User: The target is a DUF7793 domain-containing protein from Myxococcota, possibly just one domain of it. The site is largely helical, with aromatic and aliphatic side chains alongside arginines. How does a minibinder cover the greasy part while accommodating the charges?

The target sequence: MIPVDQWQHLGSSSNAEFYLVETEILAVVPYERCEDNEKTARESLAFQTAHWRSVGHRGAAIIFMDRVLVQDGGARTVYEEESHGLLTTCFALVGETFFGRVTASVYTGLKKPAIPTQVFRSLEDALPWIRETNRVRGGRI

The starting 74-residue binder: SREELKEAIGNLVLEKPEEFLRALSSPRTVEFNGHRFTLRREGDEVVVRVRPVDASPAEERTFAFNEDGQLQER

The two are predicted to dock like this:
């Protein structure tokens, strides 16, 4: 279960809702059976960058992969090629289902994003890694 | 090549998610984009055997998605 009722809603893209989990952590919550393509991937990265720029510091993004049904080559290319200039410190891909973890691993295993990216079984498992990564890669812009 | 076959497996998952999901319940044989795949759940893993459709059986390689979802050659 994704505890969105505990988080501040930041806004939406065409395929996802964005929440603030902690000062340095945002959540990307795709709509059910989400399809991700070049346009929606750019919307997500743009939203993340705009948020971190507005608050003046870097932070992590958690992506809930169980909701992603399809991610095409255009989306993968955007995440691979356009992550270099991000203010996002890392991507934590959460797959509570086996298929969600497979999908996340296929996405990251074919070509690595420029920033630290890791697959986790749960939000709880991801948080310690995110906080440590933010300690190393976070801070003011 | 090994990298070509890994990419073919990834494309299968991304473009044929229903076949992968069905493999969790029973073995599947799929031909897709010039490759022949067999998928079988073995414990907490899914084992994928793959080769180009026009290659000899000796060129078949075996991979598995482990319980964390990572693809590893066996």

Model: It has to pair nonpolar surfaces closely without stranding polar groups away from water. All structures and outcomes here are computational predictions, with no experimental test behind them.

At the start, the binder's V13, L14, P17, F20, L21, L24, V46 and F65 cover a patch centred on the target's F98, F99, V102 and V106. The binder's E67 and D68 form salt bridges with target R121, while E67 and G69 make backbone hydrogen bonds to target R101 and S105, respectively.

User: What does P17Y/L21M/F65S/E67M do to the binder?

Model: Predicted affinity falls sharply, and the mutant cannot be placed reliably. In the binder's second helix, P17 and L21 meet target F99, while F65 covers target V102 and V106. All three change as the E67 charge disappears, so no single mutation can be blamed.

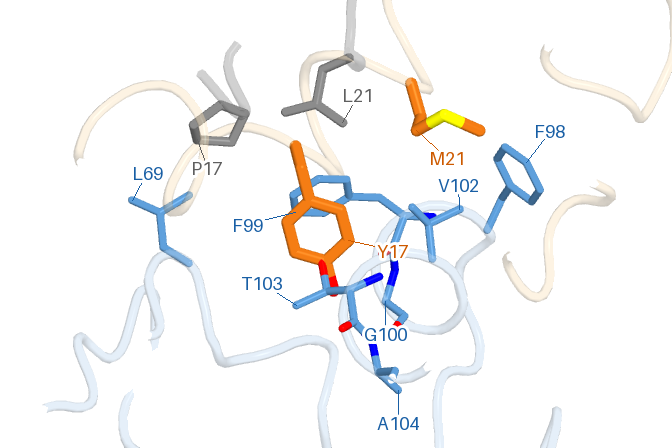
P17Y and L21M overlaid on the earlier pose near target L69, F98 and F99, with old side chains gray, new ones orange and target residues blue. Only one of the repeated predictions is pictured each time, with dashes for its possible hydrogen bonds; the discussion ignores those that don't recur across predictions.

User: How about K6L/L14E, in the first helix?

Model: Computed binding goes down steeply, with no dependable pose. K6 only grazes target L110, but L14 rests against target V106. Putting a carboxylate beside that nonpolar side chain is the likelier problem.

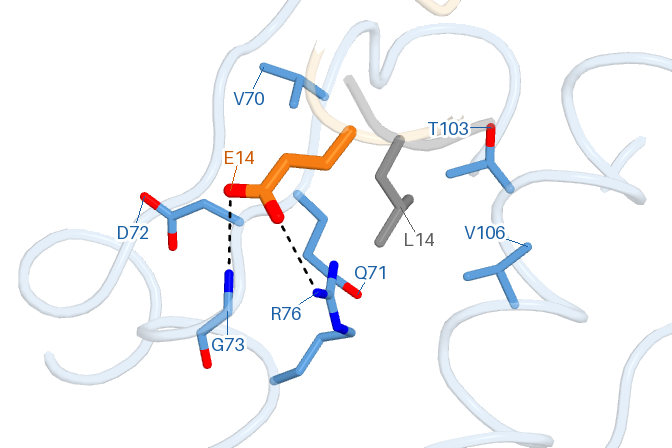
L14E with target R76, T103 and V106.

User: And F65A/E67Y, in the fourth strand and the following loop?

Model: The modelled interface deteriorates badly, leaving the binding mode uncertain. Alanine lacks the reach of the ring that covers target V102 and V106, and tyrosine cannot form a salt bridge with target R121. Either loss could matter.

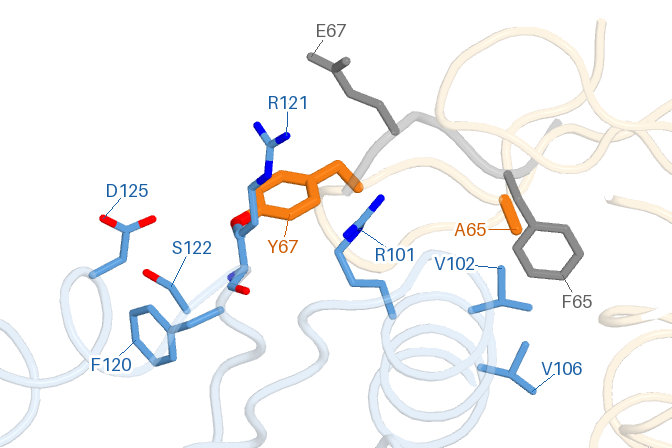
F65A and E67Y with target R101, V102, V106 and R121.

User: What happens with K6A/E7H?

Model: Predicted affinity is essentially unchanged, so the starting binder stays. Alanine gives up lysine's faint contact with target L110, and histidine leans on L110 as glutamate does. These first-helix positions seem tolerant.

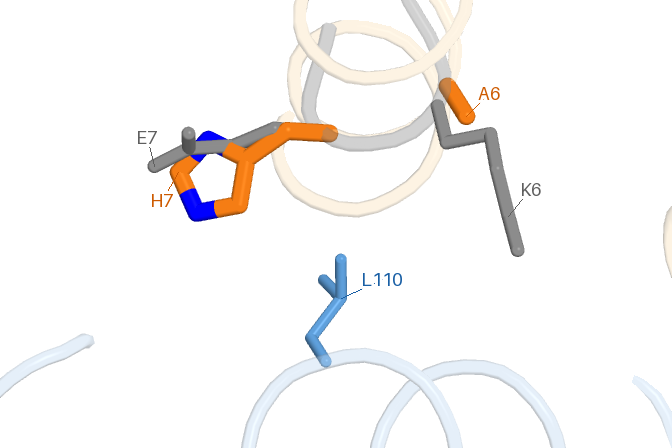
K6A and E7H with target L110.

User: What about N11Y/D44N?

Model: Computed binding goes up, making this the best design so far. N11, in the first helix, has no lasting contact, whereas tyrosine reaches target L110. Loop residue 44 just brushes target F98 either way. Elsewhere, binder L14 gains target Y107 and binder P17 loses target L69. Added nonpolar contact plausibly explains the gain, though the mutations are not tested separately.

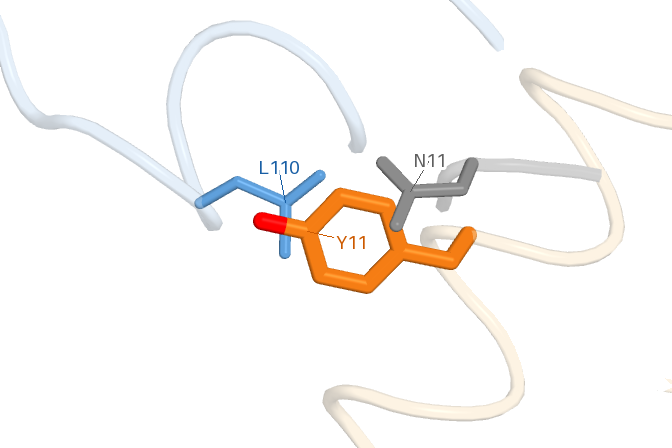
N11Y with target L110.

User: With those carried forward, how does G10F/E67R fare?

Model: The modelled interface improves, and this becomes the best design so far. Glycine in the first helix hardly reaches target V106, while phenylalanine spreads across target V106, G109 and L110. R67 keeps the backbone hydrogen bond to target R101 but replaces a salt bridge with a positive charge near target R121. The ring's new contacts may outweigh that repulsion.

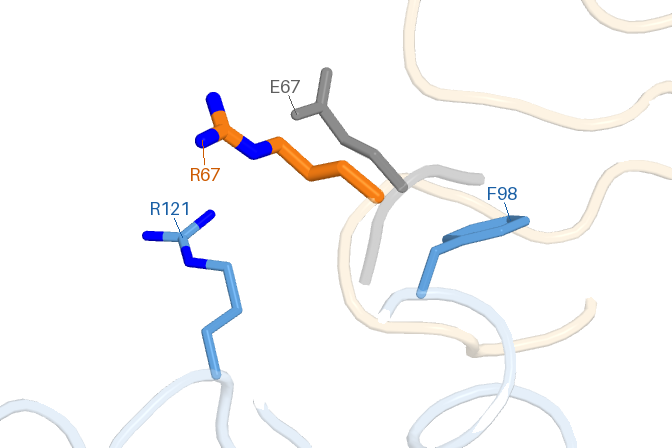
E67R with target F98 and R121.

User: From there, what does F10Y/F65P do?

Model: It is expected to hurt severely, and no trustworthy pose emerges. Tyrosine adds a hydroxyl to the ring lying on target V106, G109 and L110. Proline removes the ring over target V102 and V106, along with a backbone NH in a strand. Proline looks more disruptive, but that is an inference.

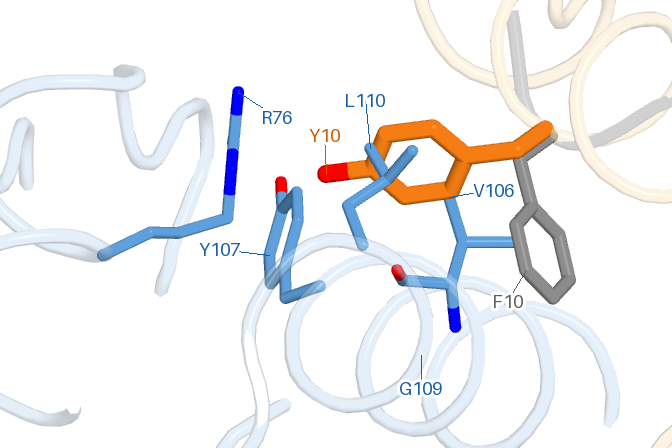
F10Y overlaid on the earlier pose near target V106, G109 and L110.

User: And F10R/L24N?

Model: Predicted affinity drops a long way, and the binder's placement becomes unclear. F10 covers target V106 and L110, and L24, in the second helix, meets target F98. Both become polar, probably making these surfaces costlier to bury.

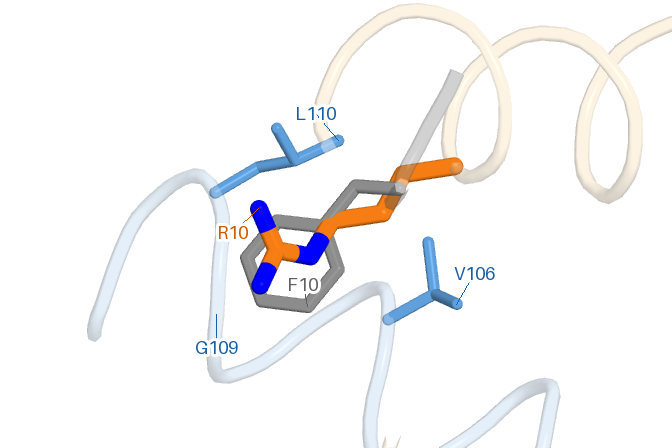
F10R with target V106, G109 and L110.

User: What is the result of Y11F/D68W?

Model: Computed binding goes down. F11 still contacts target L110, as tyrosine does. In the loop, tryptophan lies against target R121 but cannot replace aspartate's salt bridge. That lost charge pair is the more visible cost, although the missing tyrosine hydroxyl could contribute.

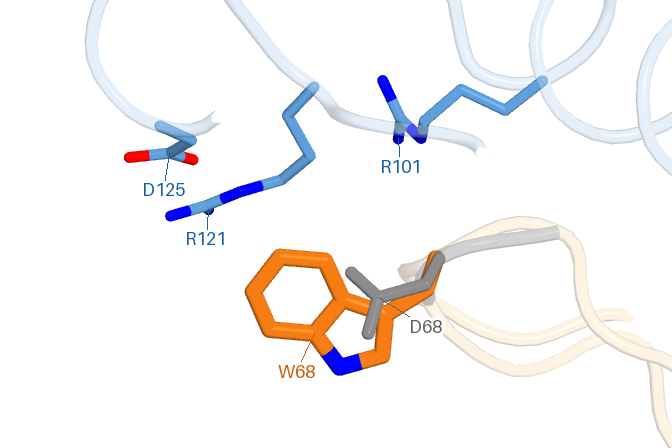
D68W with target R101, R121 and D125.

User: How does F10R/R67H compare?

Model: The modelled interface deteriorates greatly. R10 still touches target V106, G109 and L110, and H67 keeps the backbone bond to target R101 while adding a hydrogen bond to target R121. The contacts alone do not explain the drop. Arginine's charge may be poorly accommodated on that nonpolar surface, which would fit the other F10R mutant too.

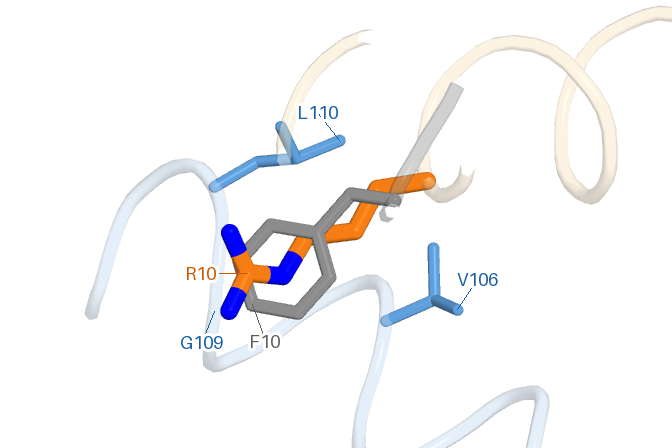
F10R with target V106, G109 and L110.

User: What about R67Q/G69S?

Model: Predicted affinity falls heavily. Q67 makes a backbone hydrogen bond to target R121 in place of the one to R101. S69, in the fifth strand, keeps glycine's bond to target S105, presses against target F98, R101 and V102, and hydrogen bonds to the F98 backbone. Binder Q70 also gains a bond to target S105. More contacts need not mean a better fit: serine may crowd a space suited to glycine.

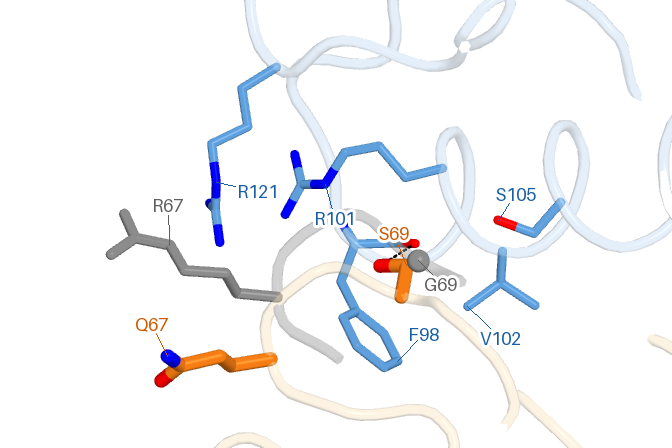
R67Q and G69S with target F98, R101, V102, S105 and R121.

User: And F65M/R67D?

Model: This pair is expected to hurt a great deal, and its pose is unresolved. Aspartate should relieve the repulsion with target R121, though it is short. Flexible methionine may be a poor substitute for the flat ring on target V102 and V106, but the two effects cannot be separated.

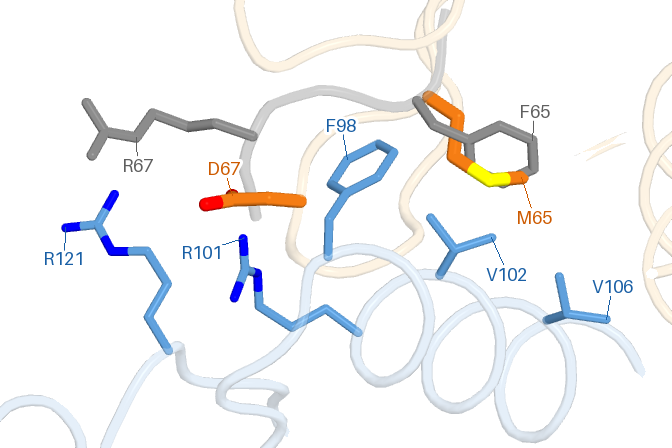
F65M and R67D overlaid on the earlier pose near target R101, V102, V106 and R121.

User: What comes of R67E/G69F?

Model: Computed binding goes far down, without a credible pose. Glutamate at 67 already pairs with target R121 in earlier designs, so suspicion falls on G69F. A bulky ring probably cannot fit where the binder's backbone approaches target S105.

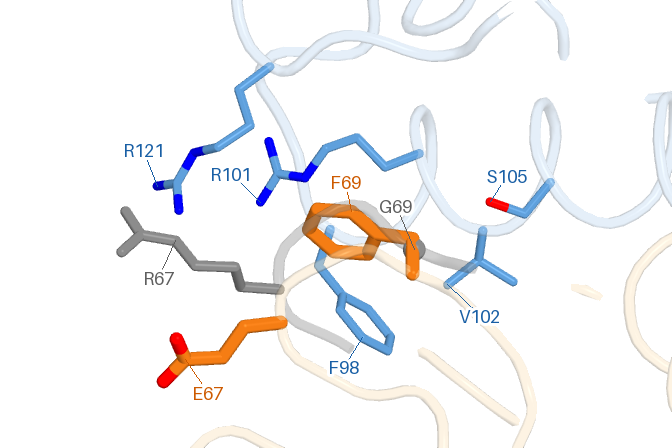
R67E and G69F with target F98, R101, V102, S105 and R121.

User: How does L14M/F65V/R67Q/Q70M do?

Model: The modelled interface deteriorates drastically, and the mutant has no settled placement. L14 contacts target V106, Y107 and L110, R67 bonds to target R101, and Q70 skims target S105. Four mutations obscure the cause, but this is another poor result that removes F65 from target V102 and V106.

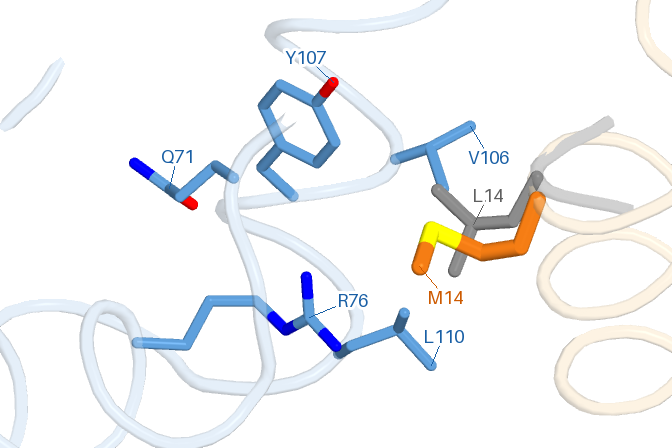
L14M overlaid on the earlier pose near target V106, Y107 and L110.

User: What about S1D/Y11S?

Model: Predicted affinity falls. The binder's first residue makes no steady contact in either form, while serine at 11 loses tyrosine's hold on target L110. Binder F65 picks up target F98, apparently without compensating. This supports a large side chain at 11.

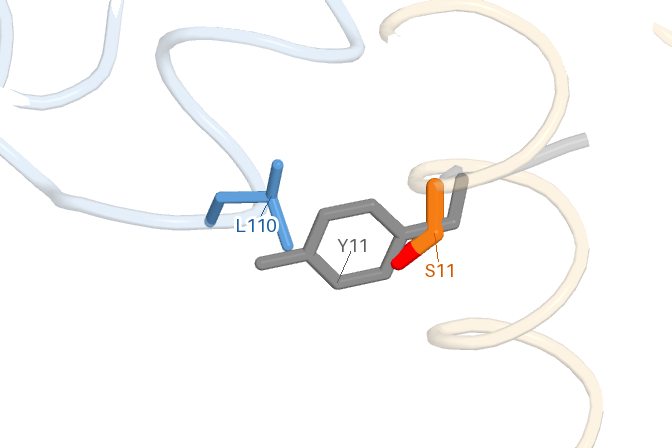
Y11S with target L110.

User: And Y11P/F20H?

Model: Computed binding goes down dramatically, and no convincing pose remains. Proline removes the ring on target L110 and may kink the first helix. Histidine brings polarity to the second helix, where F20 nestles among target F98, F99 and V102. Either could be damaging.

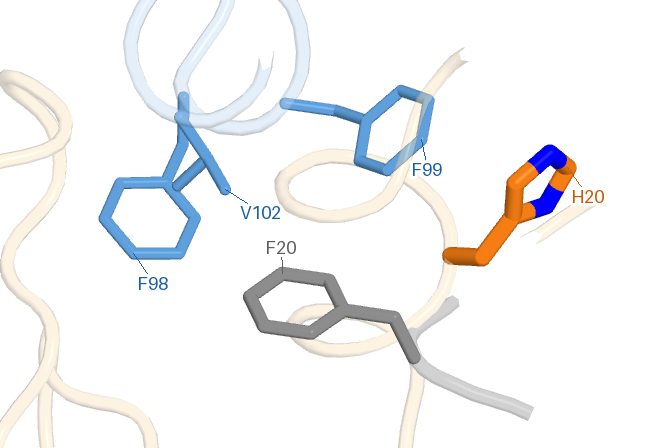
F20H overlaid on the earlier pose near target F98, F99 and V102.

User: What does L14F/P17V give?

Model: It is expected to hurt substantially. F14 keeps target Y107 but trades target V106 and L110 for Q71 and R76. V17 touches target F99 as proline does, and binder F65 gains target F98. The larger ring may be pushed off the nonpolar patch, though losing proline could also alter the start of the second helix.

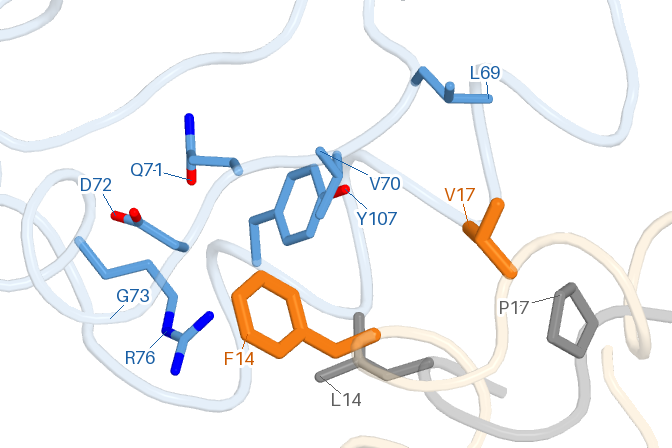
L14F and P17V with target Q71, R76 and Y107.

User: How about F10M/L14A/R28Q/R67E?

Model: Predicted affinity rises, giving a new best design so far. M10 keeps target V106 and L110 but loses G109, and A14 retains only target Y107. Residue 28, in the first strand, stays off the interface. E67 restores the salt bridge with target R121 and keeps the backbone bond to R101. Binder E18 gains a salt bridge with target R33, and binder F65 reaches target F98. Better charge pairing and a less bulky first helix may both contribute, but neither is isolated.

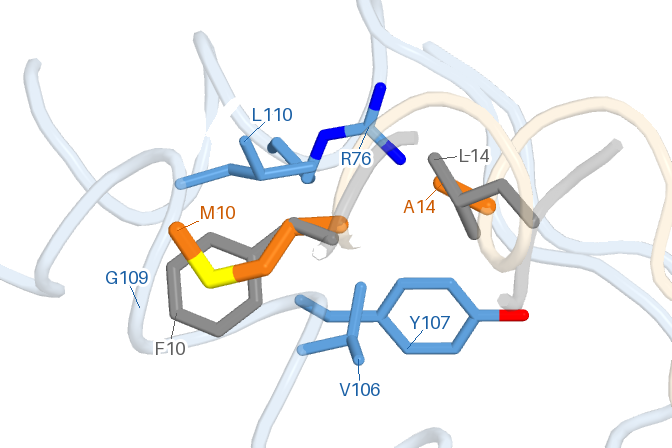
F10M and L14A with target V106, Y107, G109 and L110.

User: Which design is best overall?

Model: That last mutant, which carries G10M/N11Y/L14A/R28Q/D44N relative to the start. Its predicted affinity is far higher than the starting binder's, and its interface is modelled with confidence.

Its sequence: SREELKEAIMYLVAEKPEEFLRALSSPQTVEFNGHRFTLRREGNEVVVRVRPVDASPAEERTFAFNEDGQLQER

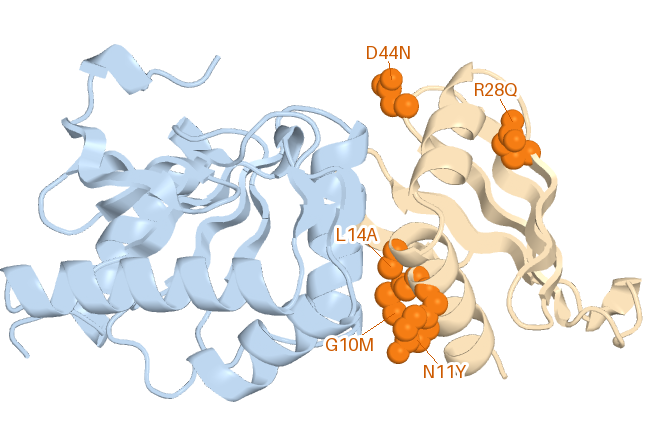
The whole final complex, with the target pale blue, the binder pale orange and side chains that differ from the start as orange spheres.

User: So what does this target want from a binder?

Model: The predictions favor a continuous nonpolar face over target F98, F99, V102 and V106, supplied by the binder's V13, P17, F20, L21, L24, V46 and F65. Every mutant replacing F65 fares much worse, although each has other changes too.

They also favor covering target L110, with methionine or phenylalanine at binder position 10 and tyrosine at 11. At 14, near target Y107, leucine or alanine appears in the better designs.

Around that patch, they favor binder E67 and D68 facing target R121, and E18 facing target R33, although arginine at 67 is tolerated alongside F10. Glycine at 69 appears to leave room for the backbone bond to target S105, which binder Q70 also engages.

With the caution that mutations come in groups, the predictions argue against charge at 10 or 14, a bulky ring at 14, polar replacements at 20 or 24, proline at 11 or 65, and any side chain that crowds position 69.